# Design review: an antibody Fv against bovine ABR

Target, active breakpoint cluster region-related protein (ABR) from Bos taurus: VKISVVTKRERSKVPYIVRQCVEEVEKRGIEEVGIYRISGVATDIQALKAVFDANNKDILLMLSDMDINAIAGTLKLYFRELPEPLLTDRLYPAFMEGIALSDPAAKENCMMHLLRSLPDPNLITFLFLLEHLKRVAEKEPVNKMSLHNLATVFGPTLLRPSEVESKAHLTSAADIWSHDVMAQVQVLLYYLQHPPISF

Starting Fv: VH: EVQLVQSGGGLVKPGGSLRLSCAASGFTFSDYYMNWVRQAPGKGLEWVSYISYSGDYTYYADSVKGRFTISRDNAKNSLYLQMNSLRAEDTAVYYCAREDILTGYYDAFDIWGQGTMVTVSS VL: DIQMTQSPSSVSASIGDRVTITCRASQSISSYLNWYQQKPGKAPKLLIYAASSLQSGVPSRFSGSGSGTYFTLTISSLQAEDFAVYFCQQYYSTPYTFGGGTKVDIK

Computed backbone of the complex, before any changes:
Amino acid sequence: VKISVVTKRERSKVPYIVRQCVEEVEKRGIEEVGIYRISGVATDIQALKAVFDANNKDILLMLSDMDINAIAGTLKLYFRELPEPLLTDRLYPAFMEGIALSDPAAKENCMMHLLRSLPDPNLITFLFLLEHLKRVAEKEPVNKMSLHNLATVFGPTLLRPSEVESKAHLTSAADIWSHDVMAQVQVLLYYLQHPPISF
Amino acid sequence: EVQLVQSGGGLVKPGGSLRLSCAASGFTFSDYYMNWVRQAPGKGLEWVSYISYSGDYTYYADSVKGRFTISRDNAKNSLYLQMNSLRAEDTAVYYCAREDILTGYYDAFDIWGQGTMVTVSS
Amino acid sequence: DIQMTQSPSSVSASIGDRVTITCRASQSISSYLNWYQQKPGKAPKLLIYAASSLQSGVPSRFSGSGSGTYFTLTISSLQAEDFAVYFCQQYYSTPYTFGGGTKVDIK
Repeated sequence: VKISVVTKRERSKVPYIVRQCVEEVEKRGIEEVGIYRISGVATDIQALKAVFDANNKDILLMLSDMDINAIAGTLKLYFRELPEPLLTDRLYPAFMEGIALSDPAAKENCMMHLLRSLPDPNLITFLFLLEHLKRVAEKEPVNKMSLHNLATVFGPTLLRPSEVESKAHLTSAADIWSHDVMAQVQVLLYYLQHPPISF
Repeated sequence: EVQLVQSGGGLVKPGGSLRLSCAASGFTFSDYYMNWVRQAPGKGLEWVSYISYSGDYTYYADSVKGRFTISRDNAKNSLYLQMNSLRAEDTAVYYCAREDILTGYYDAFDIWGQGTMVTVSS
Repeated sequence: DIQMTQSPSSVSASIGDRVTITCRASQSISSYLNWYQQKPGKAPKLLIYAASSLQSGVPSRFSGSGSGTYFTLTISSLQAEDFAVYFCQQYYSTPYTFGGGTKVDIK
């Protein structure tokens, strides 16, 4: 289900599953070594996702009892399973072009304009996640998660080519795959290092 | 200096219309959600409406839905509230308020206008 | 809609007193709660966001706590400029709703 449908139905700016998973990580996971990098138990992740999808009254009880790596995994699964990536597949080529710009001022103008081109629910949810990831990285001495580590985990999850775009790059799949993944990481890292605040 | 300067209030008869304006300065207006909040004399605060930074998404309290329209002109750094079919219970001080959406997960009203009085009376 | 119930409706206190104001939500709002101060004839001023985070420029004698359905605002040592009305506000979902306010008066 698209994020815009979820937020309208919930009368919220950020999907409930995203808000609840982030809140729990803020409470119990900020000092967890390898948070977001370490995989949670797959059956726990699937179970929690199913409870969220069913809007079950047991959600809060499950969150309080569940391993924090499974909660982090549920958040990652949510973004991976979106029908369109959070940063949209429509804007994927523009993000790839923007991150490749060599002039720092042109790059910043382009990258901030691209964010404004997102639908509002996508943008708000991205900014919500970005602020959370920045707070996780602030605790790197304890949790061992740098900005680069977090960008590696989330970059390819949030920014993916469409099926049509993927097929257009079939001439050297191995080279294209590693270049695109590196660029997807760099896009998220850029925003983590240059937060889109109005200053 | 970051500020919101309001205008457009006054006395109007029931069933009448009024348009409130809120002019922003000292910040990039198009980076923020904007809100209207009202306060009846001697009463508490009531959220009225918000508008997204682009203007594409608007939401209203049930008490004003269908009668009030929030809008913005980012080129003029201005926020508006068109109030139609006014009722006595709409009598209040109306505040515009900036909501910081770009810094993440908290939707606090960090900058408020000075307020403008709307009186609906025969 | 989420109802916000604030108590007390008023409190009389002296300079230096510790004042505690409570706010209850009709359903869980996690930590999506703000506190505002309003002086007569003035617009509200943000004090606390996200239940417990102090807004820039707000004195450290103000603190917030709570999550779920129960929240408190505490003024650890009341000052002359703190006599005002205080409002909680949820931003968990629209319509955003405020508590009824707590007036802090001089004793």

The site spans two helical regions of ABR, around Y16 to E26 and D120 to R135. Beside them lie a short N-terminal helix, the R11 to V14 loop and the P196 to F199 tail.

All structures and binding outcomes here are computed, and none has been checked by experiment. Binder residues are marked VH or VL and numbered sequentially along each chain; unmarked residues belong to ABR.

## 1. VH I101F+L102W+T103S

This mutant puts two aromatics and a serine into CDR-H3. The starting baseline cannot be placed reliably on ABR, so the old contacts are unknown. The mutant is predicted to hold the target just as poorly. It also lacks a dependable pose, so this added bulk seems insufficient to seat the loop.

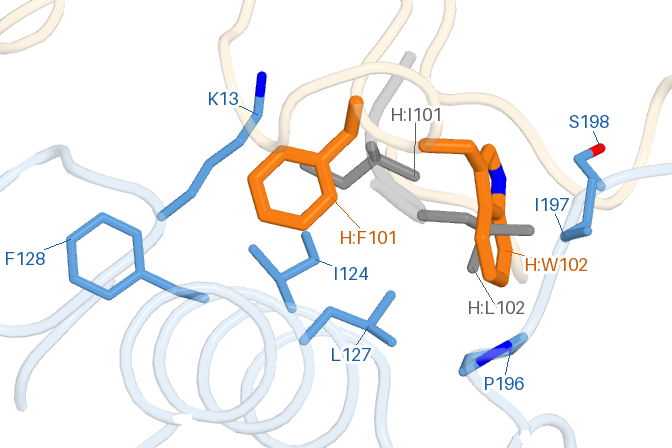
VH I101F+L102W near ABR I124, L127 and F128, with old side chains gray, new ones orange and target residues blue. These views use one predicted model apiece and draw its polar contacts as dashes; the text follows the consensus of the predictions, so the two can differ.

## 2. VH Y53W + VL S30K+Y92I

The changes fall in CDR-H2, L1 and L3, again with no known contacts to replace. Modelled binding parallels the weak baseline. No clear docking emerges, and the starting sequence stays.

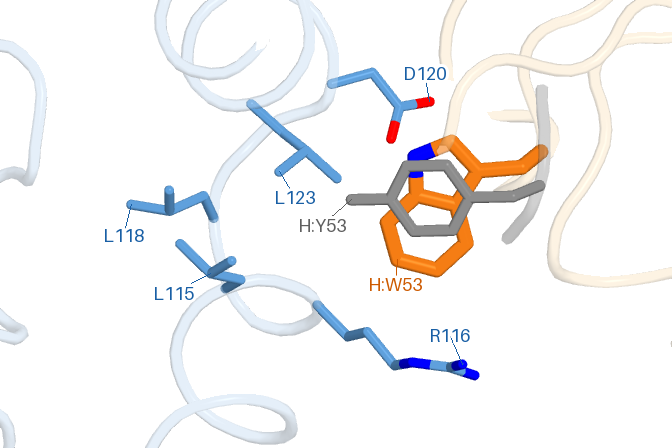
VH Y53W near ABR R116, D120 and L123.

## 3. VH Y105I + VL S30N

A CDR-H3 tyrosine becomes aliphatic and a CDR-L1 serine becomes an amide; neither has an established partner. In this model, the Fv appears no better or worse at binding. Its placement remains uncertain, so the tie says little about either position.

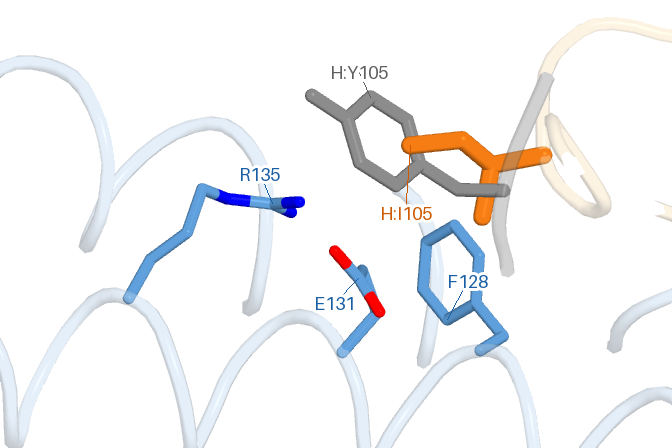
VH Y105I near ABR F128, E131 and R135.

## 4. VH Y50W+D100L+I101S+T103S

In the still unplaced Fv, CDR-H2 gains a larger ring, while CDR-H3 loses a charge and two branched side chains become serines. The mutant is predicted to hold ABR more firmly and becomes the baseline.

A defined pose appears, with VH W50 against K13 and VH S103 against L127. VH L100 and VH S101 make no lasting contact, though they may influence loop shape. No single change can take the credit.

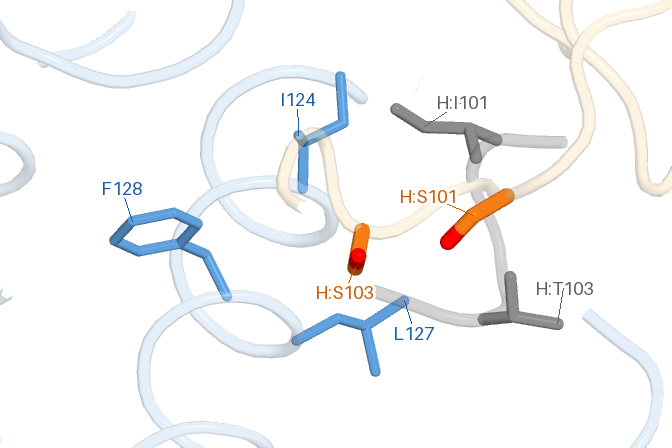
VH I101S+T103S near ABR I124, L127 and F128, with the old binder overlaid on the new pose.

## 5. VH Y59D+D107G

VH Y59 grazes T7, K8 and S12, while VH D107 lies against K13 and forms a salt bridge with it. Predicted binding falls far below the baseline, and the defined pose disappears. Removing a charge partner of K13 is a plausible cause, and glycine may also loosen CDR-H3, but the two changes are not separated here.

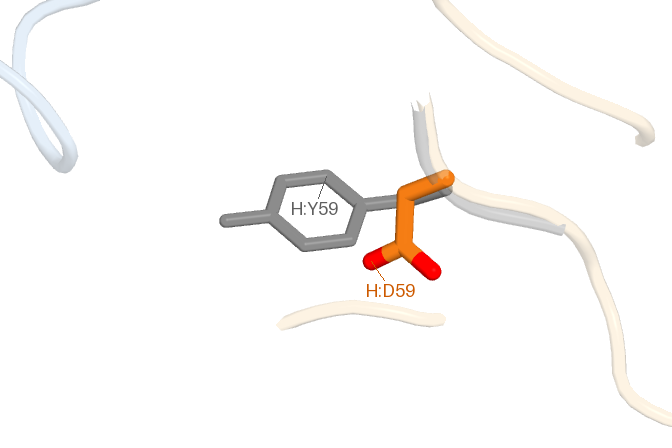
VH Y59D, with the old binder overlaid on the new pose and no target residue close enough to draw.

## 6. VL Y91S

VL Y91, in CDR-L3, has no persistent contact with ABR. In this model, serine appears to leave the Fv better at binding, and it is carried forward.

The serine makes no steady contact either. Elsewhere, VH Y59 gains a hydrogen bond to the S12 backbone and VH Y105 meets E131, while VL Y32 and VL Y92 lose their packing against R19 and Y16. The benefit is presumably indirect.

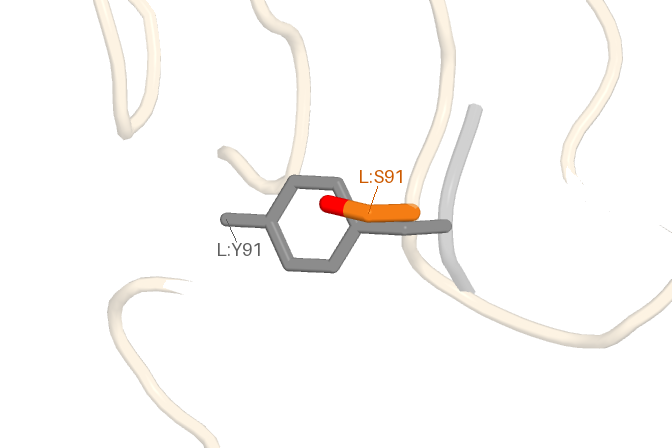
VL Y91S, with no target residue close enough to draw.

## 7. VH S103F+Y105M

VH S103 rests on L127 and shares a backbone hydrogen bond with F128. VH Y105 hydrogen-bonds to E26 and R135 and lies against F128, E131 and R135. With both replaced, the Fv is expected to hold ABR far less firmly.

No reliable pose remains. Phenylalanine may crowd a close backbone approach, and methionine cannot reproduce the tyrosine's hydrogen bonds; either could be responsible.

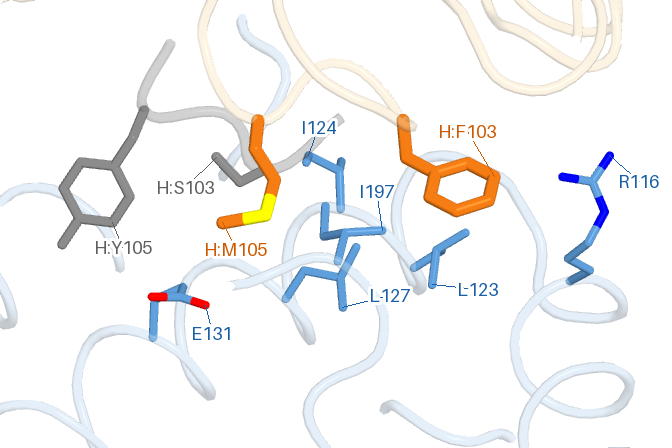
VH S103F+Y105M near ABR I124, L127 and E131, with the old binder overlaid on the new pose.

## 8. VH W50Y+G104A + VL S91Y

Two reversions accompany one added methyl group in CDR-H3. Beforehand, VH W50 contacts K13, VH G104 skims F128 and VL S91 has no steady partner. Computed binding far outperforms the baseline, and all three changes are kept.

VH A104 now nestles against K13 and I124, VH Y50 preserves the K13 contact, and VL Y91 brushes R19. The backbones of VH Y53 and VH S54 gain hydrogen bonds to D120. The methyl plausibly fills a small gap, although the reversions may contribute.

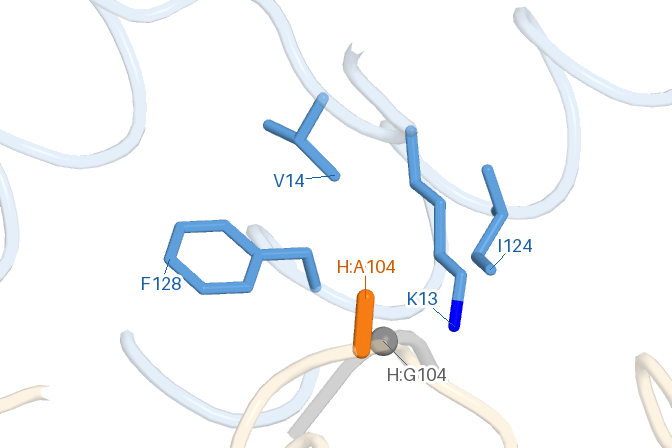
VH G104A among ABR K13, V14, I124 and F128.

## 9. VH Y59D+S101V+A104N

In the new baseline, VH Y59 leans on R11, VH S101 just reaches E131, and VH A104 contacts K13 and I124. In this model, the mutant appears far worse at binding.

The pose shifts. VH D59 forms a salt bridge with R11, VH V101 meets F199 and VH N104 hydrogen-bonds to R135. However, VH Y50 leaves K13, and VH S103 loses L127 and E131. Asparagine may be too large or polar for the alanine's niche, and the new contacts do not compensate.

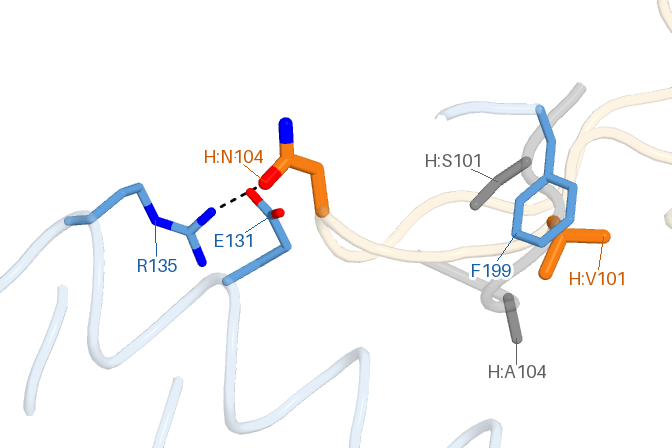
VH S101V+A104N near ABR E131, R135 and F199, with the old binder overlaid on the new pose.

## 10. VH Y59D+A104G

This pair removes the ring lying on R11 and the methyl touching K13 and I124. The prediction is that the Fv probably holds ABR less firmly, so the baseline stands. VH D59 again pairs with R11, but VH G104 only skims F128. Lost methyl packing could account for a decline.

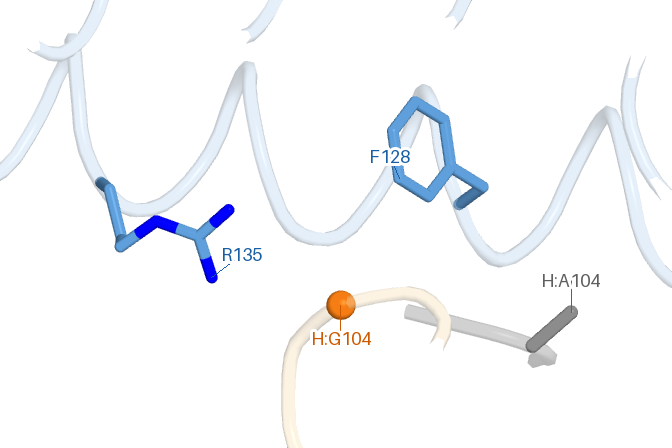
VH A104G near ABR F128 and R135, with the old binder overlaid on the new pose.

## 11. VH S54R+Y59D

In CDR-H2, VH S54 hydrogen-bonds to D120 through both side chain and backbone, and VH Y59 contacts R11. Predicted binding roughly parallels the baseline, and neither change is kept.

VH R54 forms a salt bridge with D120 and bonds to the R116 and L118 backbones, while VH D59 pairs with R11. Against this, VH D31 loses its bridge to R116, and VH D56 approaches the like-charged D120. Gains and losses may cancel. The tie also hints that VH Y59D is not the main liability in earlier mutants.

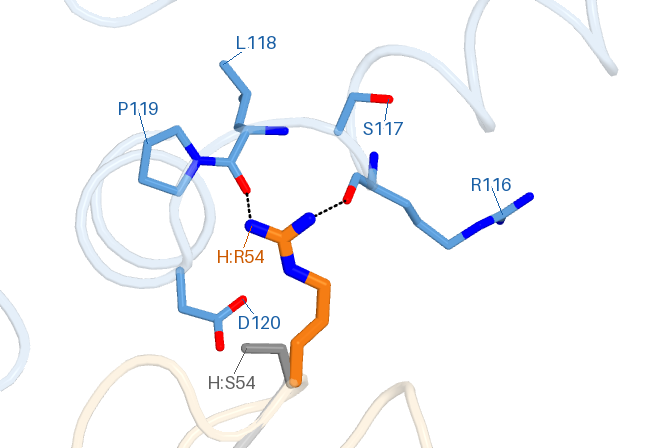
VH S54R beside ABR R116, L118 and D120.

## 12. VH Y59D+A104G + VL Y96W

The changes at the R11 contact and the K13/I124 niche recur, joined by a larger ring at VL Y96, which grazes K13. In this model, the Fv appears worse at binding.

VH D59 bridges to R11, and VL W96 still only grazes K13. VH G104 has no steady contact, VH S103 loses its bond to E131, and VH Y105 leaves H132. Read with mutants 10 and 11, this suggests that the alanine helps seat CDR-H3.

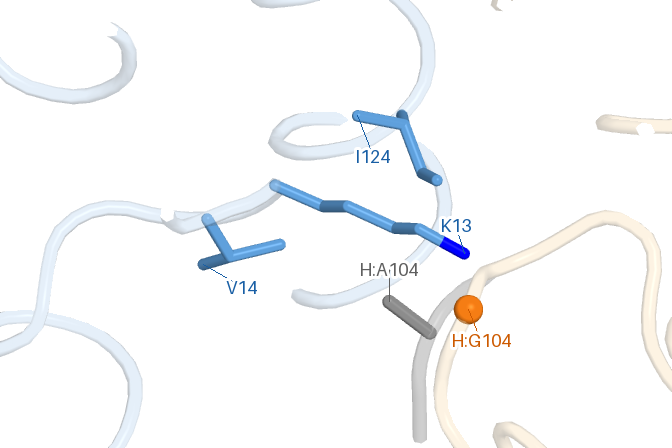
VH A104G near ABR K13, V14 and I124.

## 13. VH D31S+S101T+D107E

VH D31, in CDR-H1, forms a salt bridge with R116, VH S101 lightly touches E131, and VH D107 pairs with K13. The mutant is predicted to hold ABR more firmly and becomes the baseline.

VH S31 lies against F199 and bonds to its backbone, while VH T28 and VH Y53 gain contacts with S198 and F199, respectively. VH E107 retains the K13 bridge, and VH T101 has no steady partner. Closer engagement of the tail is a likely explanation, though no change is tested alone.

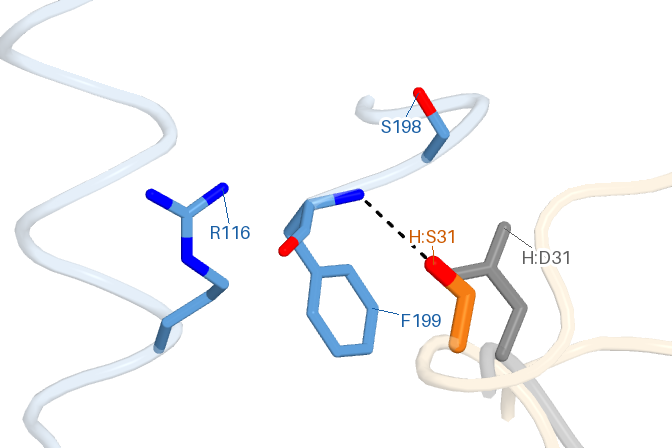
VH D31S near ABR R116, S198 and F199.

## 14. VH Y33F+Y53N+Y105E

VH Y33 contacts K13 and I124, and VH Y53 spans D120, L123, I124 and F199. VH Y105 lies along the helix from F128 to R135, hydrogen-bonding to E26 and R135. Modelled binding falls far short of the baseline.

The Fv no longer docks convincingly. Losing two broadly contacting rings, and putting an acid near E26 and E131, probably costs more than losing the VH Y33 hydroxyl.

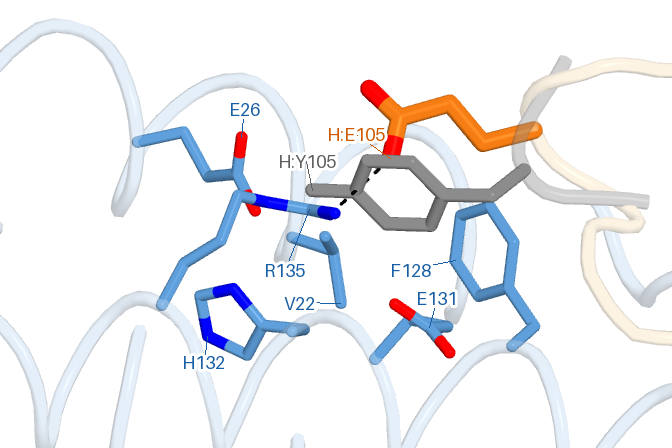
VH Y105E among ABR E26, F128, E131, H132 and R135.

## The resulting design

The best design is mutant 13, predicted to bind far better than the start. It carries VH D31S+D100L+I101T+T103S+G104A+D107E with the original VL.

Final Fv: VH: EVQLVQSGGGLVKPGGSLRLSCAASGFTFSSYYMNWVRQAPGKGLEWVSYISYSGDYTYYADSVKGRFTISRDNAKNSLYLQMNSLRAEDTAVYYCARELTLSAYYEAFDIWGQGTMVTVSS VL: DIQMTQSPSSVSASIGDRVTITCRASQSISSYLNWYQQKPGKAPKLLIYAASSLQSGVPSRFSGSGSGTYFTLTISSLQAEDFAVYFCQQYYSTPYTFGGGTKVDIK

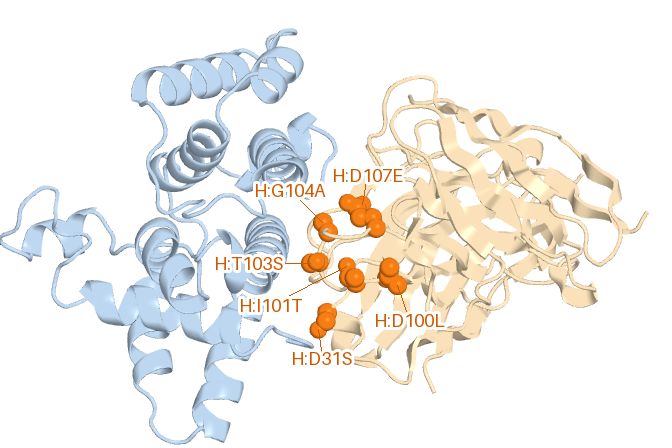
The final complex, with ABR pale blue, the binder pale orange and side chains that differ from the start as orange spheres.

## What ABR wants from a binder

The predictions favor an interface led by VH. K13 is surrounded by the rings of VH Y33 and VH Y50 and the acids VH E99 and VH E107. In CDR-H3, the favored residues are a small serine at VH 103 against L127, alanine at VH 104 against K13 and I124, and tyrosine at VH 105 reaching E26 and R135.

D120 takes hydrogen bonds from VH S52, VH S54 and the CDR-H2 backbone. The tail is met by a small polar VH S31 and the hydrophobic surfaces of VH Y53 and VH L102. VL S30 and VL Y32 add hydrogen bonds to E23.

The predictions disfavor mutants with bulk at VH 103, glycine or asparagine at VH 104, no acid at VH 107, or no ring at VH 53 or VH 105, although each warning rests on combined changes. Extra salt bridges to R11 or D120 bring no predicted net gain in the combinations tried.